Engineer: Which surface does the binder cover on this helix-turn-helix domain from Bacillota?
The target sequence is: MNINILKTLMEKENISMYRLSKLSGIENKSIWNIVNNKRKDPQISTVVKIAKALDLTNDEFAELCGYRKDD
The starting antibody Fv is: VH: QVQLQQSGPGLVKPSQTLSLTCGISGDSVSNRRASWNWLRQSPSRGLEWLGRTSLRSIWVNDYAVSMKSRITINPDTSRNQFSLQLNSVTPEDTAVYYCARNPRRYDPNPSSDNFVWGRGTLVTVSS VL: QSVLTQPPSASGTPGQRVTISCSGSSSNIGSSYVNWYQQVPGKPPKLLIYYNNKRLSGVSDRFSGSKSGTSASLAISGLQSEDEADYYCEAFDVSLDAFVFGGGTKLTVL

Co-folded model of the target and the binder:
Amino acid sequence: MNINILKTLMEKENISMYRLSKLSGIENKSIWNIVNNKRKDPQISTVVKIAKALDLTNDEFAELCGYRKDD
Amino acid sequence: QVQLQQSGPGLVKPSQTLSLTCGISGDSVSNRRASWNWLRQSPSRGLEWLGRTSLRSIWVNDYAVSMKSRITINPDTSRNQFSLQLNSVTPEDTAVYYCARNPRRYDPNPSSDNFVWGRGTLVTVSS
Amino acid sequence: QSVLTQPPSASGTPGQRVTISCSGSSSNIGSSYVNWYQQVPGKPPKLLIYYNNKRLSGVSDRFSGSKSGTSASLAISGLQSEDEADYYCEAFDVSLDAFVFGGGTKLTVL
Repeated sequence: MNINILKTLMEKENISMYRLSKLSGIENKSIWNIVNNKRKDPQISTVVKIAKALDLTNDEFAELCGYRKDD
Repeated sequence: QVQLQQSGPGLVKPSQTLSLTCGISGDSVSNRRASWNWLRQSPSRGLEWLGRTSLRSIWVNDYAVSMKSRITINPDTSRNQFSLQLNSVTPEDTAVYYCARNPRRYDPNPSSDNFVWGRGTLVTVSS
Repeated sequence: QSVLTQPPSASGTPGQRVTISCSGSSSNIGSSYVNWYQQVPGKPPKLLIYYNNKRLSGVSDRFSGSKSGTSASLAISGLQSEDEADYYCEAFDVSLDAFVFGGGTKLTVL
């Protein structure tokens, strides 16, 4: 998961780490570890919970996951 | 064109509940691209954001931490409006109250229709 | 006191450039974008600058915004009498879980 993209998406919706935890159902400490790059490769299920909590488009989800067609 | 029409009493007694309603024309309260906000303004505290409601997969409310114990914001899809309830008011809650539409998410090409404020309602809390 | 700090007043003569500062912290301006509002007496605030430096459609190009570190600035060039108003900065604060505003700057056109 691209942490800089995650931080940008949270800024764009004005959502704190605490609020993301509540919306996604992921523990506060787990969100903190992800955002602060202490957990570098979260499971796909965790990434999907974050994406649903942020209500991402498919393009935004691809960017969050580090997927680009031209790579 | 999006417009917001505020209604509610201008005088509330201490310890009672302040209740305001914001009617929406030109948009739906269920529009997933919008957030529906309440703010207030007083000479002593200036502008304060109170909270918002928005529709994601379900209705989601965000409240300022300072207000969280006393505030409720509710959408009403049948009447196309959203409400503010503030419990246990004191004279410090005297202010002009505004409802506002903002984009729920950053819009790289924002228009004035995305940022709409009601005209405001003066609410006085006094015996 | 307001969470964001603005000078309480500013002034200029017609045609001049005026700047209004907004000082915050790492939990607000340092971690989120800044908006600027204009408020004329008897009316609600009107958004001028969105996301640090983007003018809304219909806002004069005489208005510009900038952000650096934990501070932001609104500049008004070619000052005109109709620019006389109160101006507020706004940012999201991640520790307060709320949008926070400056105390406002009353701009007088002399």

Analyst: It covers two loops and their flanking helices, around Glu11 to Leu23 and Lys52 to Glu60. Every structure and binding effect here is predicted, not measured. Numbering is sequential along each chain; binder residues carry VH or VL, and the rest are the target's.

Engineer: The first round is VH Val29→Ile/VL Phe92→Pro. The valine has no steady contact; the phenylalanine, in CDR-L3, rests on Asn14. Could this boost predicted binding?

Analyst: No, it is predicted to reduce binding sharply. No reliable pose emerges. Proline may remove useful aromatic surface, though either replacement could be responsible.

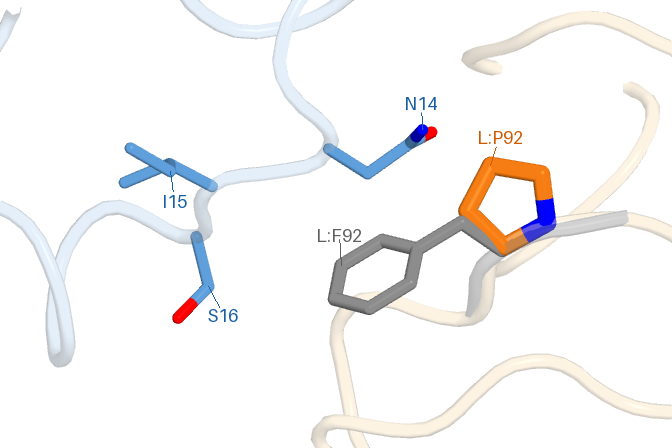
VL Phe92→Pro is overlaid on the earlier pose near Asn14, Ile15 and Ser16, with the old side chain gray, the new orange and target residues blue. The close-ups each come from a single predicted structure, whose polar contacts are dashed; the discussion ignores those that don't recur across predictions.

Engineer: In CDR-H3, VH Tyr106 lies against Lys12, and their backbones hydrogen-bond. Would VH Tyr106→Lys/VL Phe92→Tyr hurt the grip?

Analyst: Yes, it is predicted to weaken greatly, with no dependable placement. The new lysine might repel Lys12, or the added hydroxyl might crowd Asn14.

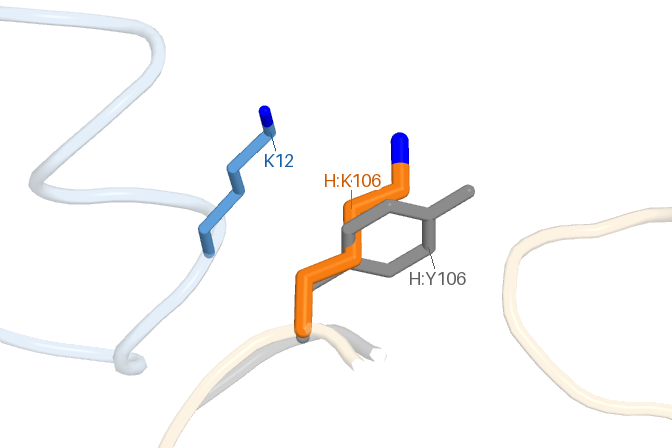
VH Tyr106→Lys is overlaid on the earlier pose beside Lys12.

Engineer: VH Arg105 touches Lys12, forms salt bridges with Glu13 and Glu60, and hydrogen-bonds to the Leu54 and Asp55 backbone. Does binding survive VH Arg105→Tyr/VL Phe92→Asn intact?

Analyst: No, predicted binding falls steeply and the pose is uncertain. Tyrosine cannot form those salt bridges, a plausible cost alongside losing the VL ring.

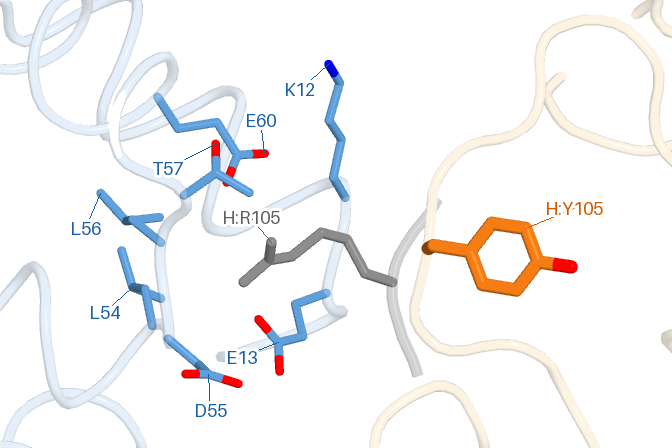
VH Arg105→Tyr is overlaid on the earlier pose among Glu13, Asp55 and Glu60.

Engineer: VH Pro108 has no lasting contact, and VL Val94 grazes Ser16. Could VH Pro108→Glu/VL Val94→Thr strengthen binding?

Analyst: Yes, it is expected to, and this becomes the working design. The glutamate stays free, while the threonine settles against Ser16, perhaps suiting that polar neighbour. VH Arg52 gains a hydrogen bond to the Glu13 backbone, although CDR-H3 loses some contacts with Asp55 and Lys12. Neither replacement can take sole credit.

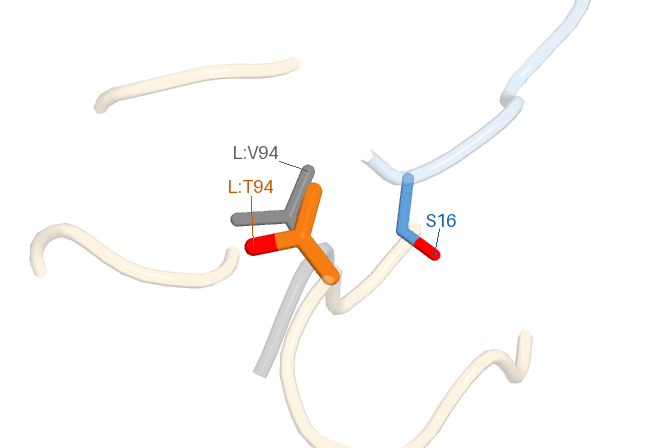
VL Val94→Thr is shown beside Ser16.

Engineer: VL Asp97 hydrogen-bonds to Ser16, and VL Phe99 leans on Asn14. Would VL Asp97→Asn/Phe99→Tyr loosen the hold?

Analyst: Yes, the predicted hold is far weaker, without a trustworthy pose. Both replacements look conservative, but the lost charge or extra hydroxyl may upset a close fit.

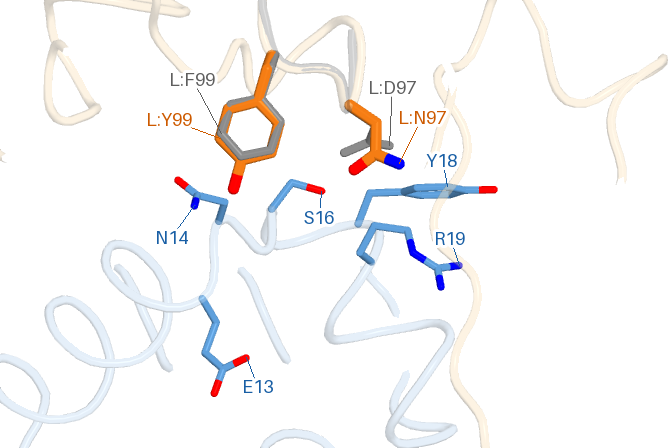
VL Asp97→Asn/Phe99→Tyr is overlaid on the earlier pose near Asn14, Ser16 and Arg19.

Engineer: VH Arg105 still bridges Glu13 and Glu60, and VL Ser31 skims Glu11. Does binding withstand VH Arg105→Tyr/VL Ser31→Leu?

Analyst: No, modelled binding drops heavily, and no clear pose forms. A second loss with this tyrosine suggests the acidic patch needs arginine, though again two residues change.

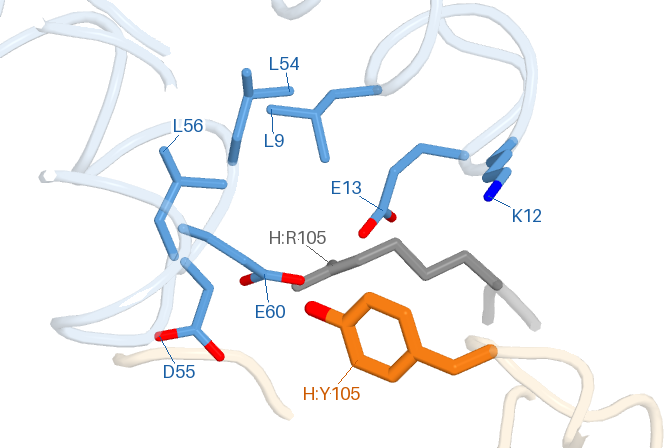
VH Arg105→Tyr is overlaid on the earlier pose near Lys12, Glu13 and Glu60.

Engineer: VH Tyr106 now only brushes Lys12, and VH Ser111 makes no regular contact. Could VH Tyr106→Pro/Ser111→Thr improve affinity?

Analyst: Yes, computed affinity improves, and both join the working design. The proline nestles against Lys12; the threonine makes no steady contact. VL Tyr33 regains its contacts with Asn14, and VL Tyr51 its hydrogen bond to Glu11. Proline may stiffen CDR-H3 in a useful shape.

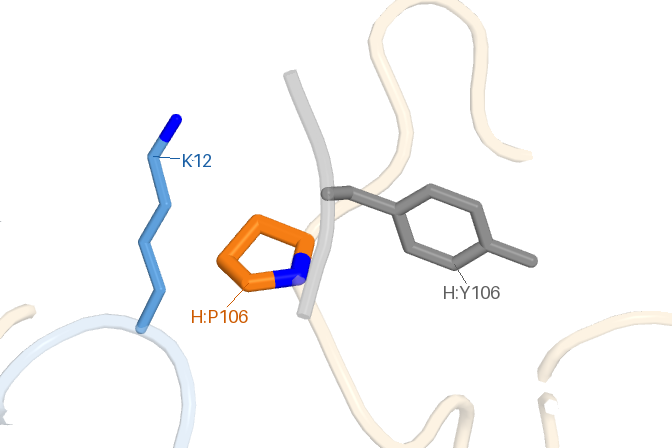
VH Tyr106→Pro is shown beside Lys12.

Engineer: VL Tyr33 touches and hydrogen-bonds to Asn14, while VL Asp97 bonds to Ser16 and meets Arg19. Would VL Tyr33→Phe/Asp97→Ser hurt binding?

Analyst: Yes, a large loss is expected, and the placement is unreliable. Phenylalanine lacks the hydrogen-bonding hydroxyl, and serine offers Arg19 no opposite charge; either could matter.

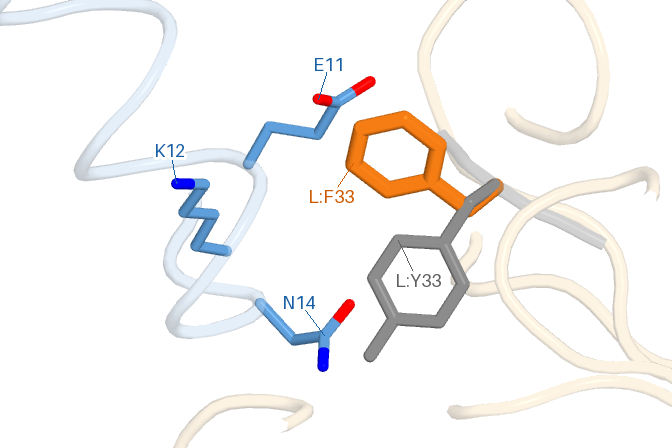
VL Tyr33→Phe is overlaid on the earlier pose near Glu11, Lys12 and Asn14.

Engineer: At the same positions, does binding survive VL Tyr33→Arg/Asp97→Gly?

Analyst: No, it is predicted to weaken severely, with no settled pose. Arginine might clash electrically with Lys12. Every VL Asp97 replacement so far accompanies a loss, hinting that its carboxylate matters.

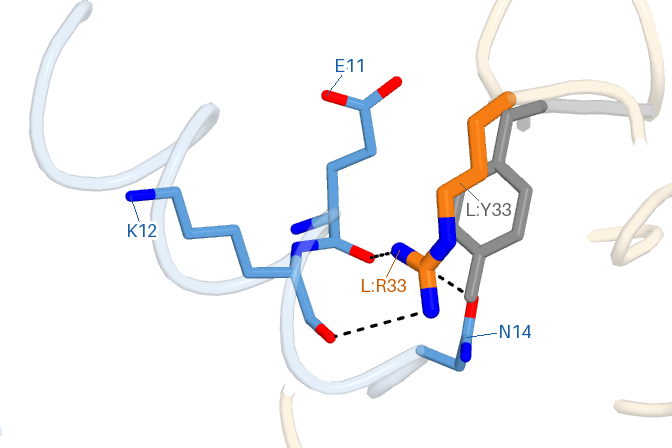
VL Tyr33→Arg is shown with Glu11, Lys12 and Asn14.

Engineer: In CDR-H2, VH Arg56 forms a salt bridge with Glu13 and touches Asp55; VH Asn114 has no stable contact. Could VH Arg56→Tyr/Asn114→Ser boost binding?

Analyst: No, it is expected to cut binding drastically, leaving no credible pose. Removing a positive charge from this acidic patch is the likelier cause.

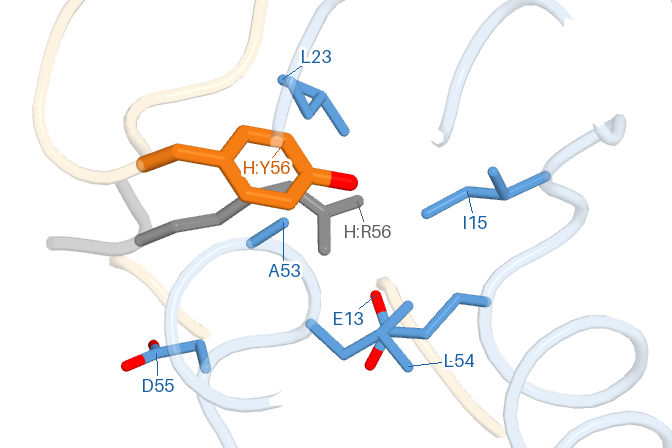
VH Arg56→Tyr is shown near Glu13, Leu54 and Asp55.

Engineer: Neither VH Asn102 nor VH Pro110 steadily touches the target. Would VH Asn102→Asp/Pro110→Leu weaken the grip?

Analyst: No, predicted binding improves, so the working design takes both. Neither new residue makes steady contact, so any effect is probably indirect, through CDR-H3's shape. VH Arg56 now presses on Glu13, VH Ser57 hydrogen-bonds to the Lys52 backbone, and VL Tyr33 trades Asn14 for Lys12, which VH Pro106 releases.

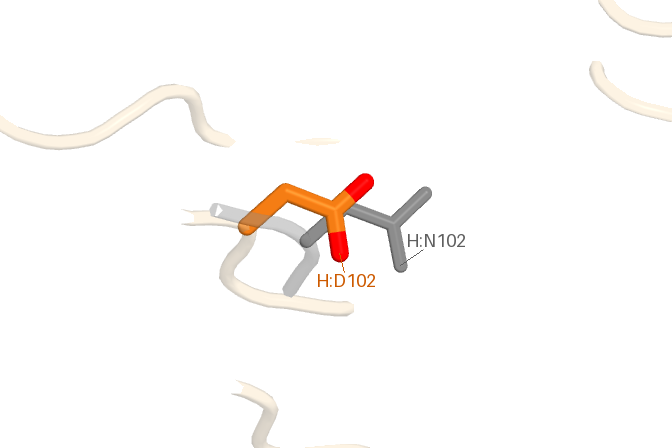
VH Asn102→Asp is shown, with no target residue close enough to draw.

Engineer: VH Asp113 has no consistent contact, and VL Phe92 now covers Asn14 and Ile15. Does binding come through VH Asp113→Glu/VL Phe92→Pro intact?

Analyst: No, computed binding is much weaker. The glutamate stays free, and the proline keeps Asn14 but loses Ile15, suggesting it is too small. Despite new contacts elsewhere, VH Arg52 and VH Ser57 lose their bonds to the Asn14 and Lys52 backbones.

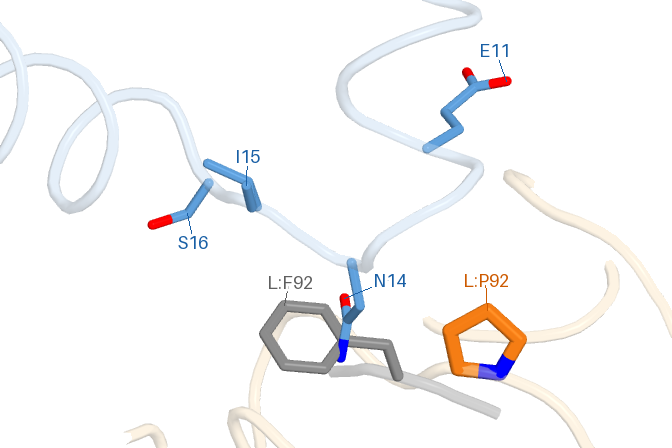
VL Phe92→Pro is shown near Asn14, Ile15 and Ser16.

Engineer: VH Val60 sits against Leu23, and VL Tyr51 against Lys12. Could VH Val60→Leu/VL Tyr51→Asp tighten binding?

Analyst: No, modelled binding falls a long way, and the pose is unresolved. Leucine may crowd Leu23, or aspartate may poorly replace a ring against the lysine's hydrocarbon stem.

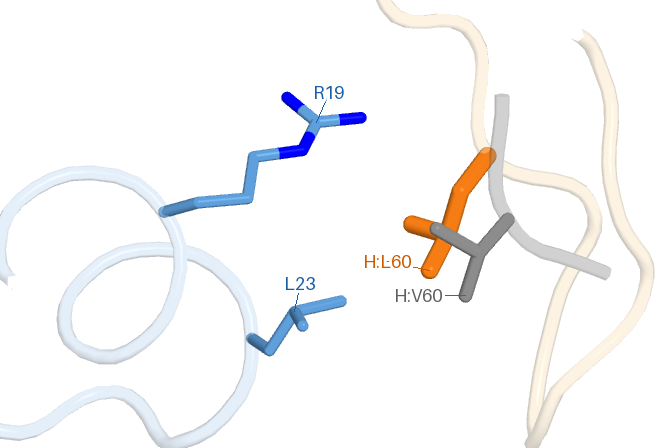
VH Val60→Leu is shown beside Arg19 and Leu23.

Engineer: VH Leu55 just reaches the target's Asp55, and VL Ser31 just reaches Glu11. Would VH Leu55→Asp/VL Ser31→Asp harm binding?

Analyst: Yes, the modelled loss is large. Both contacts remain marginal, and VH Ser57 loses its bond to Lys52. Each aspartate sits near a target acid, so repulsion is plausible.

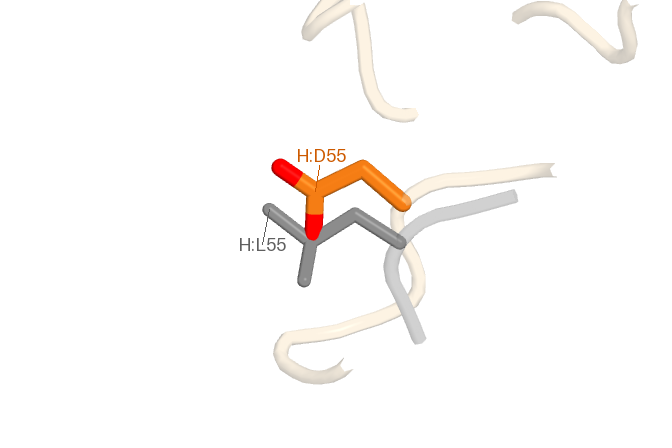
VH Leu55→Asp is shown, with no target residue near enough to draw.

Engineer: VH Val60 still meets Leu23, and VL Phe92 meets Asn14 and Ile15. Does binding survive VH Val60→Tyr/VL Phe92→Pro?

Analyst: No, it is expected to weaken markedly. The tyrosine reaches Arg19 and Leu23, but the proline again loses Ile15. VH Asn61 loses its bond to Arg19, VH Ser57 switches from Lys52 to Leu23, and VH Lys68 approaches the like-charged Arg19. The bulkier ring may displace CDR-H2, though the proline could explain the loss.

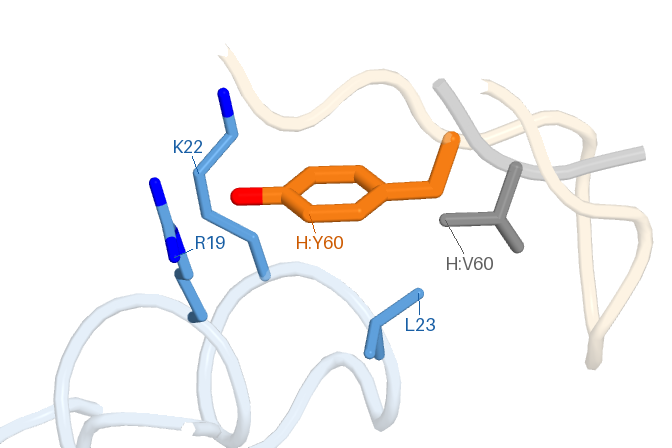
VH Val60→Tyr is shown with Arg19, Lys22 and Leu23.

Engineer: Which design comes out best?

Analyst: The working design from round eleven, with a confidently modelled interface and far better predicted binding than the start. It carries VH Asn102→Asp/Tyr106→Pro/Pro108→Glu/Pro110→Leu/Ser111→Thr and VL Val94→Thr.
Its sequence is: VH: QVQLQQSGPGLVKPSQTLSLTCGISGDSVSNRRASWNWLRQSPSRGLEWLGRTSLRSIWVNDYAVSMKSRITINPDTSRNQFSLQLNSVTPEDTAVYYCARDPRRPDENLTSDNFVWGRGTLVTVSS VL: QSVLTQPPSASGTPGQRVTISCSGSSSNIGSSYVNWYQQVPGKPPKLLIYYNNKRLSGVSDRFSGSKSGTSASLAISGLQSEDEADYYCEAFDTSLDAFVFGGGTKLTVL

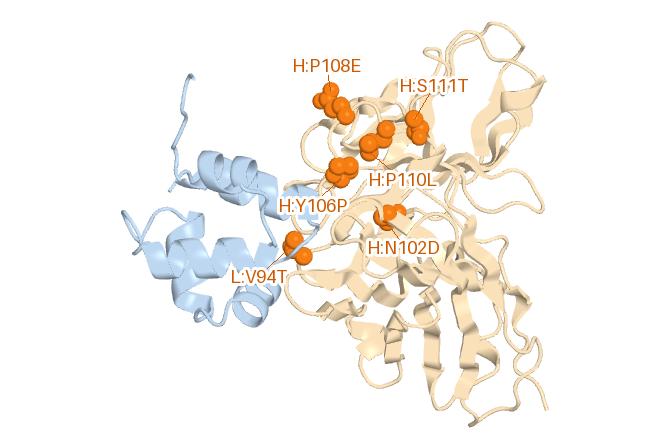
The final complex shows the target in pale blue, the binder in pale orange and the changed side chains as orange spheres.

Engineer: What does this target want from a binder?

Analyst: The predictions favor arginines at VH 32, 56, 104 and 105 against the acidic Glu13, Asp55 and Glu60, with VH Arg52 and VH Ser57 bonding to target backbone. They favor VL Phe92 and VL Phe99 around Asn14, VL Tyr33 and VL Tyr51 against Lys12, and compact VH Val60 on Leu23. Ser16 suits polar VL Thr94 and VL Asp97, while Arg19 pairs with VH Asp62.

Predicted gains come from CDR-H3 and the interface rim, with the main contact residues retained. Since replacements come in pairs, individual effects remain inferences, but the predictions argue against removing those arginines, rings or VL Asp97, enlarging VH Val60, or placing acids near Glu11 and Asp55.